# Fitting a helical minibinder to a sensory transduction regulator

This site on the sensory transduction regulator of *Allisonella histaminiformans* posed a problem of mixed chemistry. Aromatic and aliphatic side chains lay beside charged and amide groups, so a binder had to cover greasy surface while leaving polar atoms either in water or with suitable partners.

Target sequence: MAEAIRKNNKGPLFQQYLEEKNMAQAFERQQSNDSTQKMIFMTAIPVGNYRLLGTIITDNTMFVITRFHLGYVNRKDGHYDAFMHYLAEVNARHALFKMLVTEDGRVFIDSCCPFLDESFDPFSVNVTFSLVVDFLQNNYEEVLKHLDRPGDAREGISLSVN

Starting binder, 79 residues: SDNMTMDDMGELIVELAKSGKTKAEKMKIAEDAIKESKNPLTKMLLVIVLDVIEKYDPETAIKKAKELVEAWKKVRDGQ

The two are predicted to dock like this:
């Protein structure tokens, strides 16, 4: 199915939703001008004594990703096998999201919402984001026992897009 | 106060739906609370309150609030 480059209509619609609900200042926004047309909404999520980076990632695909940076693991550490077993256990228990680790050891939770352009629903994005925040508010201390270093929202957008 | 929980969100929807206030009055209460909050999590939950109040009549809003809170508890506990 070859077609013209799709527009990211979801990003501007989500921005409009935030503005209409008087919530826009809670988020920092970053926008790319490349072919992905990413528009990323970022906020600091207070979790216990930590502030974690939460993001809502829109682009020119049908998907919206809510992504939370949880921290870091050392993939070469002797504890990595235990972390991977823990990760598999978490993913098996929770249908809404997945915990993942990148090749350079960053740990995220992602939840992916598909939308056709005419069916984009910012309410569903908000509910999904808020559900994962609630999970973190209640479970991050346990997650942290399996990490080498906690997340820190001050490290910013580069962690969420890379 | 500025640490709203999911249960608080559900209770607020029910309280507003049962208040006898007009939809406009209920929405203004939520809108004012959103403006006053300094906690992004609380803002996100208050926006859910606003959206539910805006979209649904009182009886349906109460039903939706209950459904959301129960769904949240299942996600929280890994069910």
């Amino acid at each position: 199915m070859a077609e013209a480059i799709r527009k990211n209509n979801k990003g501007p619609l989500f921005q409009q939703y935030l503005e209409e609900k008087n919530m826009a200042q809670a988020f920092e926004r970053q926008q790319s001008n490349d072919s992905t047309q990413k528009m990323i909404f970022m906020t600091a999520i207070p979790v216990g004594n930590y502030r974690l980076l939460g993001t809502i990632i829109t682009d020119n695909t049908m998907f919206v990703i809510t992504r939370f940076h949880l921290g870091y693991v050392n993939r070469k550490d002797g504890h990595y096998d235990a972390f991977m077993h823990y990760l598999a256990e978490v993913n098996a228990r929770h249908a809404l999201f997945k915990m993942l680790v990148t090749e350079d050891g960053r740990v995220f939770i992602d939840s992916c919402c598909p939308f056709l352009d005419e069916s984009f629903d910012p309410f569903s994005v908000n509910v999904t984001f808020s559900l994962v925040v609630d999970f973190l508010q209640n479970n991050y201390e346990e997650v942290l026992k399996h990490l080498d270093r906690p997340g820190d929202a001050r490290e910013g957008i580069s962690l969420s897009v890379n | 106060s500025d640490n709203m929980t999911m249960d608080d969100m559900g209770e607020l929807i029910v309280e507003l739906a049962k208040s006898g206030k007009t939809k406009a009055e209920k929405m203004k209460i939520a809108e004012d609370a959103i403006k006053e909050s300094k906690n992004p999590l609380t803002k996100m939950l208050l926006v859910i309150v606003l959206d539910v109040i805006e979209k649904y009549d009182p009886e349906t809003a109460i039903k939706k609030a209950k459904e959301l809170v129960e769904a949240w508890k299942k996600v929280r506990d890994g069910q």

All structures and binding effects here were predicted by computation, and none was measured in an experiment. A script chose the substitutions, and each variant was compared with the parent sequence, the best design up to that point. Initially, the binder met the target mainly through helices 3 and 4.

## Helix 3 and its neighbours

The first variant combined I to D at position 34, K to M at position 43, V to W at position 47 and K to F at position 55. Computed binding fell sharply, and no reliable pose emerged. In the parent sequence, V47 on helix 3 had rested against target Y17, K21 and M23. Tryptophan may have been too large there, although the other substitutions could also have been responsible. The starting sequence was kept.

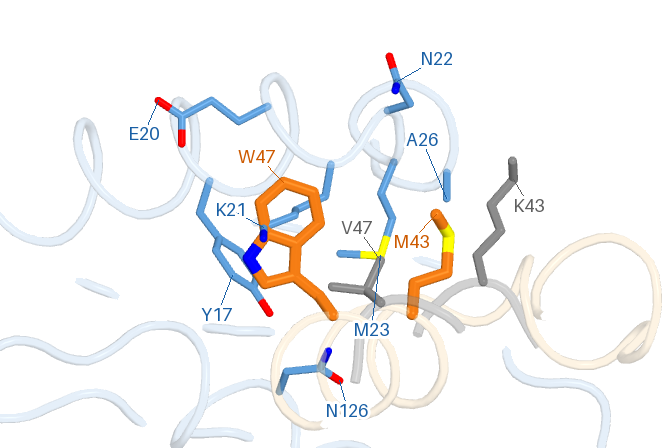
V to W at position 47 and K to M at position 43 are overlaid on the earlier pose near target Y17, K21 and M23, with old side chains gray, new ones orange and target residues blue. These views use one predicted model apiece and draw its polar contacts as dashes; some don't hold up in repeat predictions, and the text doesn't count them.

M to L at position 6, on helix 1, left predicted binding about the same and was not retained. Methionine had leaned on target D134, whereas the shorter leucine only grazed it, suggesting that this contact contributed little.

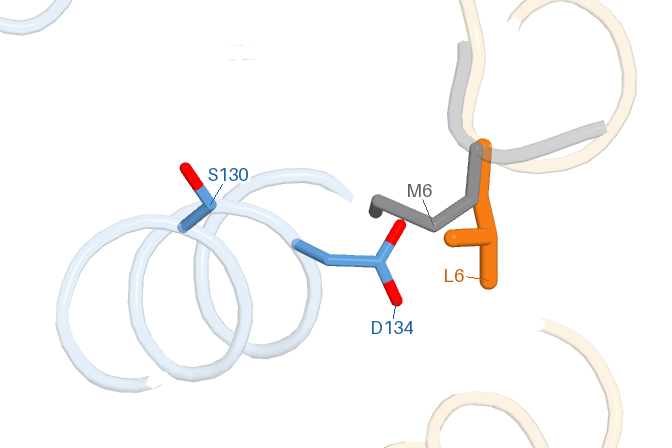
M to L at position 6 is shown beside target S130 and D134.

Pairing K to Y at position 43 with W to K at position 72 also made little difference to computed binding. The tyrosine kept the contact with target M23, reached A26 and hydrogen-bonded to Q25. On helix 4, the new lysine lay against target D134 instead of S130 and L131, while binder R76 lost its salt bridge to D134. Gains and losses may have cancelled, and neither substitution was carried forward.

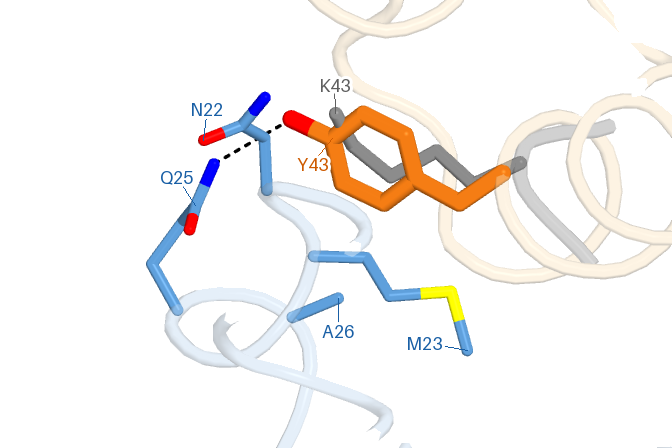
K to Y at position 43 appears with target M23, Q25 and A26.

## Helix 4 and helix 1 opposite target L131 and D134

With L to P at position 68, the variant was expected to bind about as well as the parent sequence, which stayed in place. The leucine had no persistent target partner. Proline met target L131, but binder V75 lost its contacts with target L96 and L131. Although proline usually strains a helix, no net penalty appeared here in helix 4.

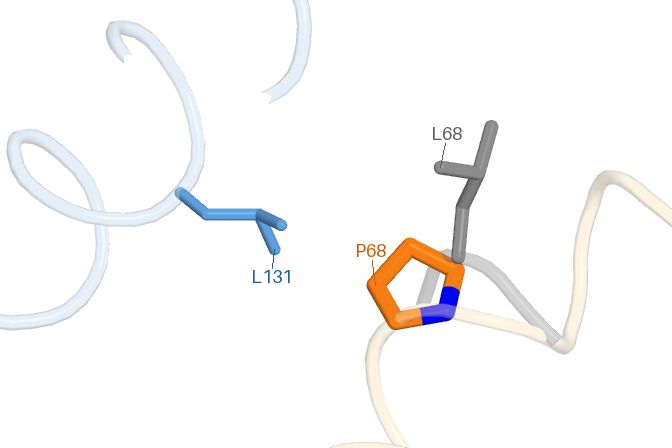
L to P at position 68 is shown near target L131, with the old binder overlaid on the new pose.

W to R at position 72 was predicted to improve binding greatly. The indole had covered target S130 and L131, while arginine lay along D134 and formed a salt bridge with it. Binder M6 and A71 now reached target L131, and binder L68 reached target V127, though binder V75 lost packing. Charge pairing and a resettling of nearby side chains may both have helped. Lysine, tried earlier alongside another substitution, had formed no such bridge. This variant became the parent sequence.

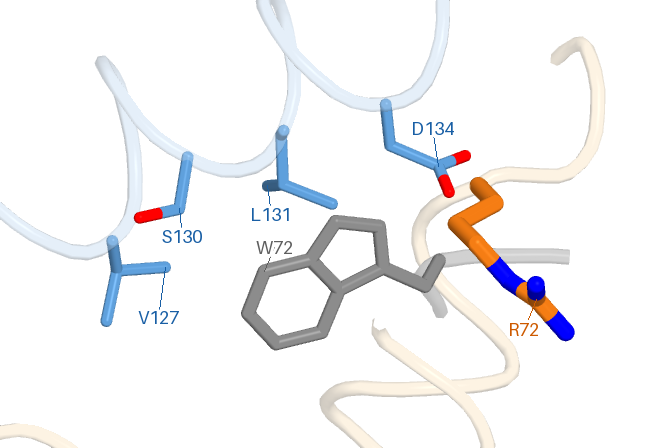
W to R at position 72 is drawn with target V127, S130, L131 and D134.

On this background, M to L at position 6 left computed binding essentially unchanged. Both hydrophobic side chains contacted target L131 and D134, so they appeared interchangeable. Methionine stayed.

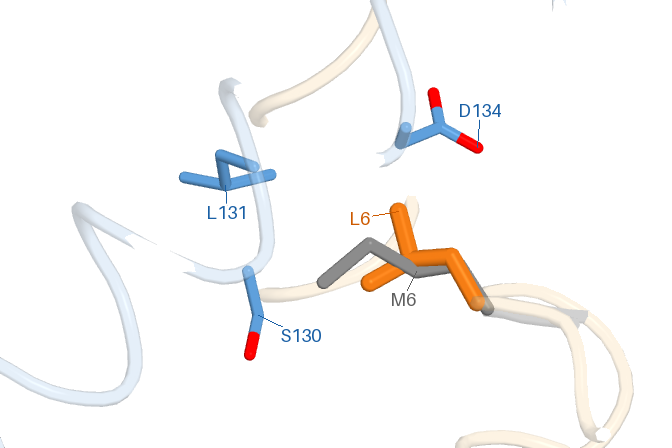
M to L at position 6 appears beside target S130, L131 and D134.

The next variant carried K to Q at position 35, R to N at position 72, K to W at position 74 and R to W at position 76. It was expected to be a much weaker binder and could not be placed on the target with confidence. Binder R72 had paired with target D134, and binder R76 had hydrogen-bonded to the backbone of target N91. Removing these arginines while adding bulky rings to helix 4 plausibly spoiled the fit, but no single cause was isolated. The variant was discarded.

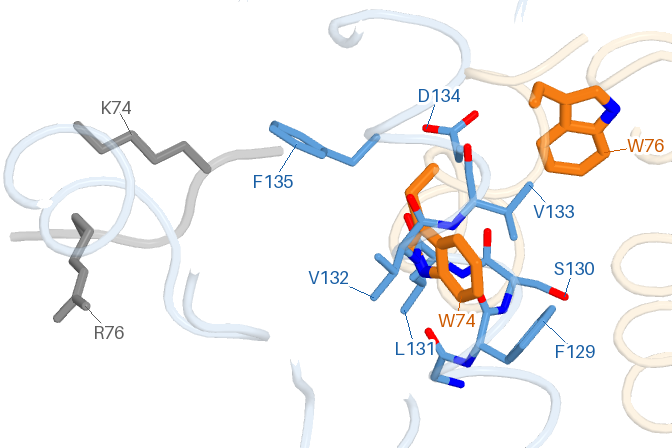
R to W at position 76 and K to W at position 74 are overlaid on the earlier pose, with target residues T128 through F135.

## The edges and middle of helix 3

Computed binding went down with M to W at position 6, I to M at position 34, E to A at position 54 and K to H at position 55. The tryptophan added contact with target S130, and the methionine met target K21 instead of N22. However, alanine could not keep the salt bridge to target K21, and binder D51 lost its hydrogen bond to target Y17. These polar losses may have contributed, and the set was dropped.

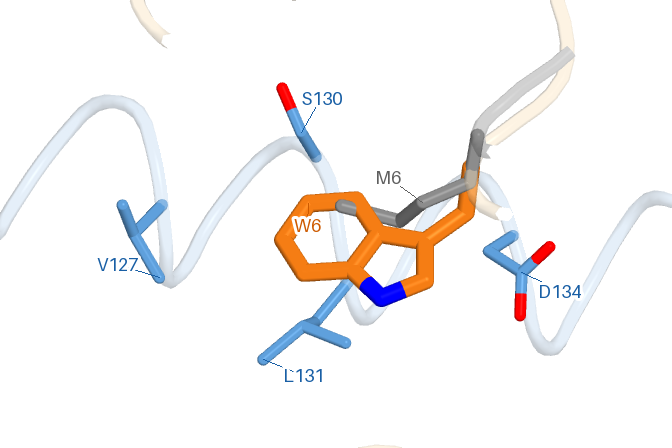
M to W at position 6 is shown with target V127, S130, L131 and D134.

L to A at position 50 had no appreciable effect on predicted binding and was not adopted. The leucine had only brushed target K21, so trimming it removed little from the interface.

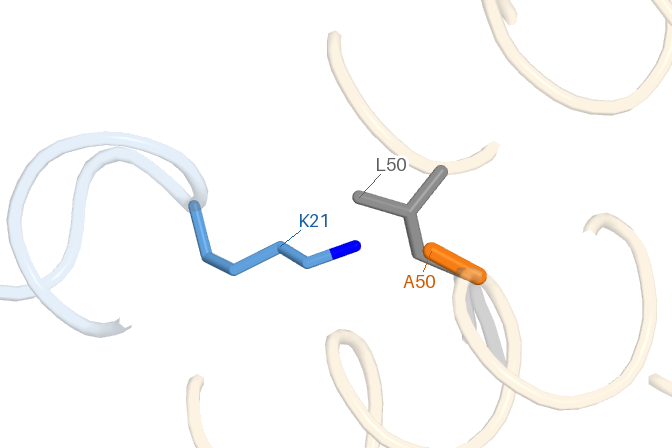
L to A at position 50 is drawn next to target K21.

Together, M to I at position 44 and A to L at position 71 left computed binding level, and the parent sequence stood. Isoleucine preserved contacts with target F27 and F129 and the backbone hydrogen bond to N126, while leucine still met target L131. Binder V75 regained packing against target L96 and L131, but binder R72 lost its salt bridge. That bridge was apparently either dispensable or compensated for.

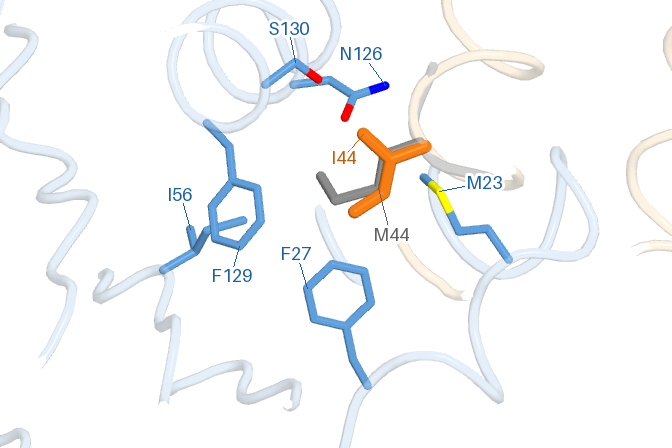
M to I at position 44 appears among target M23, F27, N126 and F129.

## The end of helix 4 and the start of helix 3

A variant with M to K at position 27, T to I at position 42, R to M at position 72 and V to T at position 75 was expected to be a stronger binder. Positions 27 and 42 had no lasting target contact before or after. Methionine stayed against target D134 without a salt bridge. Where valine had only skimmed target R93, threonine met L131 and made a backbone hydrogen bond to H94, and binder R76 gained one to target N139. Better seating of the end of helix 4 was a plausible explanation, though no substitution could be credited alone. All four were carried forward.

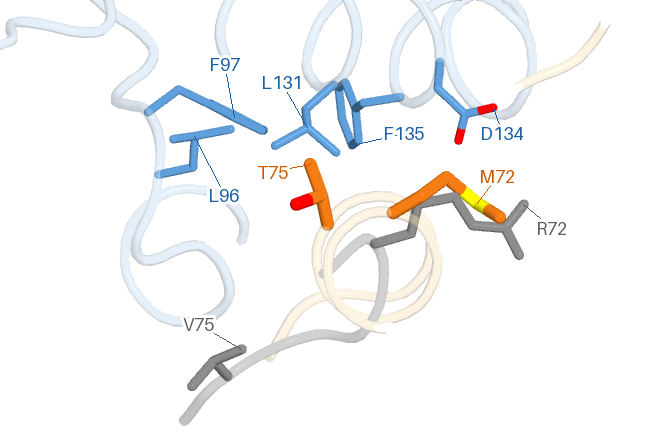
V to T at position 75 and R to M at position 72 are shown near target F97, L131 and D134, with the old binder overlaid on the new pose.

With D to L at position 7 and P to L at position 40, computed binding went up. Position 7 had no steady partner on the target in either form. At the start of helix 3, proline had touched only target A26, whereas leucine spread across M23, A26, F27 and T43. Covering this largely nonpolar patch probably helped, although position 7 may have acted indirectly. The gain came despite losing the salt bridge from binder E54 to target K21. Both substitutions entered the parent sequence.

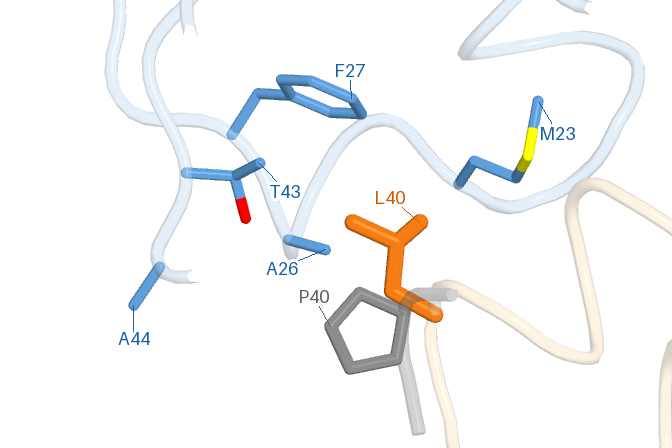
P to L at position 40 is drawn with target M23, A26, F27 and T43.

K to Q at position 43 was predicted to impair binding, so lysine was kept. Both side chains lay against target M23. The substitution removed a positive charge, but the contacts did not explain the decline.

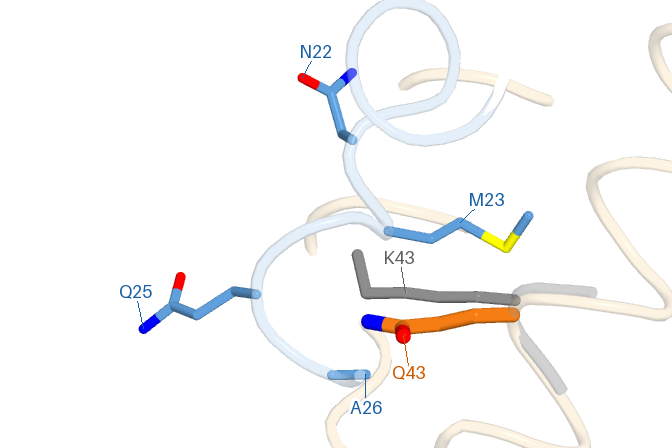
K to Q at position 43 appears near target N22, M23, Q25 and A26.

## The polar patch at target D134, N138 and N139

Combining L to E at position 45, L to I at position 68, R to E at position 76 and D to E at position 77 sent computed binding far down. Binder R76 had formed a salt bridge with target D134, and glutamate put a negative charge beside that carboxylate instead. Binder T75 also lost its hydrogen bond to target H94, and binder position 68 no longer rested on target V127. Repulsion was a likely contributor, though not tested alone. The parent sequence was retained.

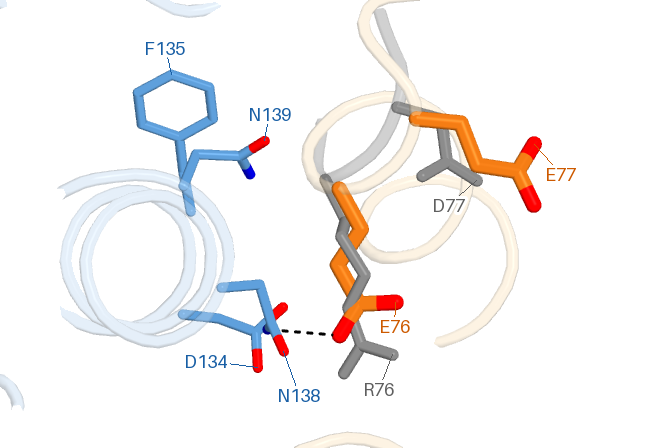
R to E at position 76 and D to E at position 77 are shown with target D134, F135, N138 and N139.

R to N at position 76 with D to E at position 77 gave a variant expected to be a weaker binder, and it was set aside. Asparagine hydrogen-bonded to target D134, N138 and N139, while position 77 remained marginal to the interface. Neutral hydrogen bonds seemingly could not replace the reach and charge of arginine, although binder T75 also lost contact with target L131.

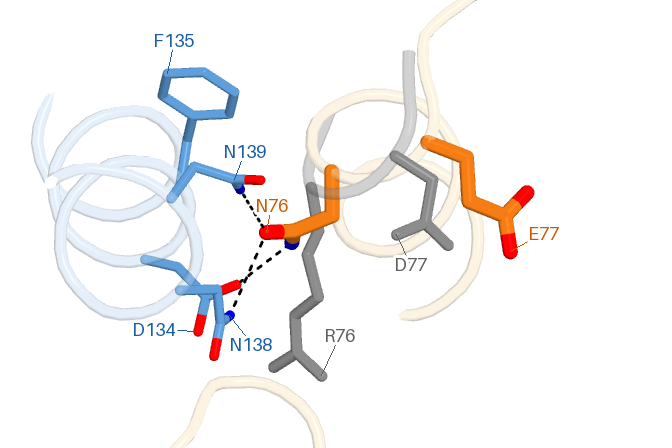
R to N at position 76 and D to E at position 77 are drawn beside target D134, N138 and N139.

## The surface around target F123 and V127

I to A at position 48 was predicted to impair binding severely. From the middle of helix 3, isoleucine had spanned target F123, N126 and V127, but alanine reached only F123. Binder L40 and L68 lost contacts too, suggesting that the missing bulk both left a gap and disturbed packing farther away. Isoleucine stayed.

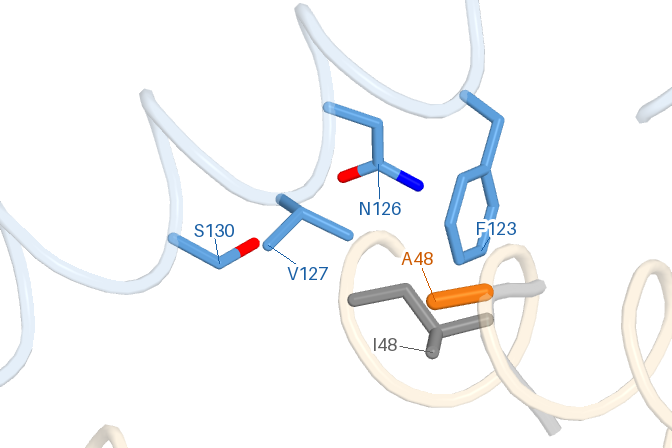
I to A at position 48 appears with target F123, N126, V127 and S130.

Another variant joined I to M at position 48, M to R at position 72, T to I at position 75 and R to H at position 76. Computed binding dropped steeply, and none was kept. Methionine touched the same target residues as isoleucine had, and binder R72 restored its salt bridge to target D134. Yet position 75 lost its hydrogen bond to target H94, and histidine kept only the contact with target N138. The shared cost could not be apportioned, but arginine at position 72 evidently did not guarantee a gain.

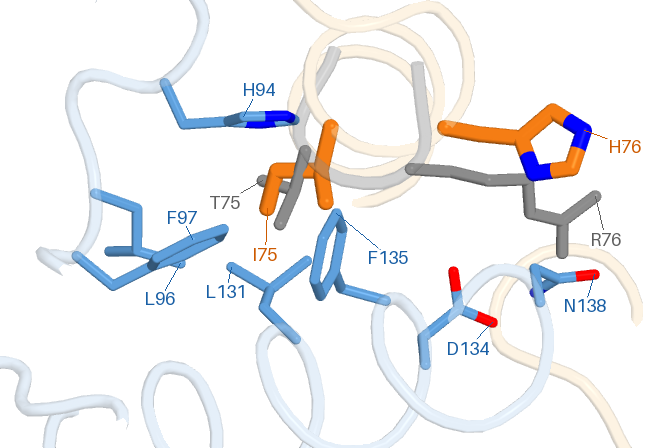
T to I at position 75 and R to H at position 76 are shown among target H94, L96, L131, D134 and N138.

V to I at position 52 produced a variant expected to bind far more weakly, and valine was retained. Both residues contacted target F123. Elsewhere, binder L40, L68 and T75 lost their respective links to target M23, V127 and H94. One extra methylene group may have wedged against the ring and shifted the whole binder.

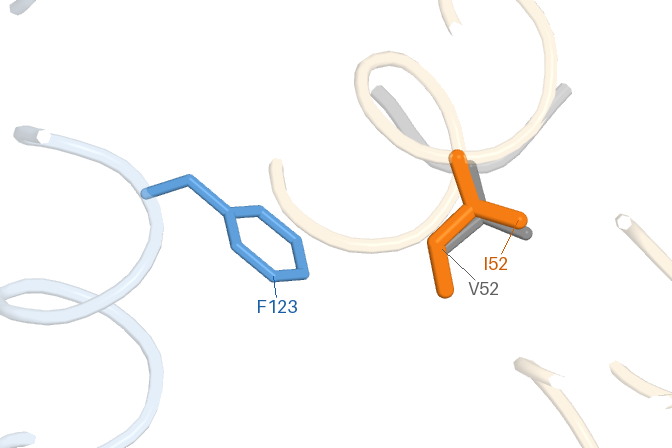
V to I at position 52 is drawn against target F123.

## The interface as a whole

The best design overall carried D to L at position 7, M to K at position 27, P to L at position 40, T to I at position 42, W to M at position 72 and V to T at position 75. It had a confidently modelled interface and was expected to be a much stronger binder than the starting design.

Final sequence: SDNMTMLDMGELIVELAKSGKTKAEKKKIAEDAIKESKNLLIKMLLVIVLDVIEKYDPETAIKKAKELVEAMKKTRDGQ

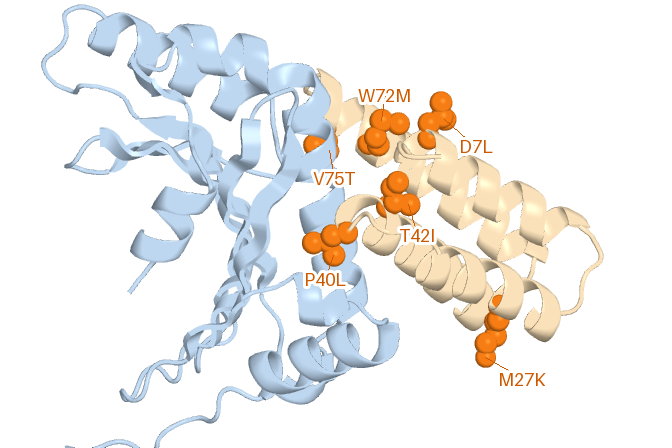
The final complex is shown with the target pale blue, the binder pale orange and side chains that differ from the start as orange spheres.

The predictions favored a closely fitted hydrophobic face on helix 3. Binder L40 covered the patch around target M23 and F27, with binder L41, M44 and V47 continuing the nonpolar surface. The clearest size preferences were isoleucine at position 48 and valine at position 52, both against target F123. Alongside this face, lysine was preferred to glutamine at position 43, and binder D51 paired with target Y17 and K21, although it was never varied.

On helix 4, the predictions favored a long, flexible side chain at position 72 beside target D134: arginine, or methionine as part of a combination that included T75. That threonine lay by target H94, F97 and L131, while binder R76 supplied a positive charge for target D134 and reached N138 and N139.

The changes to avoid, according to the predictions, were shrinking position 48, enlarging position 52 and, less certainly because they came in combinations, placing a bulky ring at position 47 or replacing the arginine at position 76, particularly with an acid facing target D134.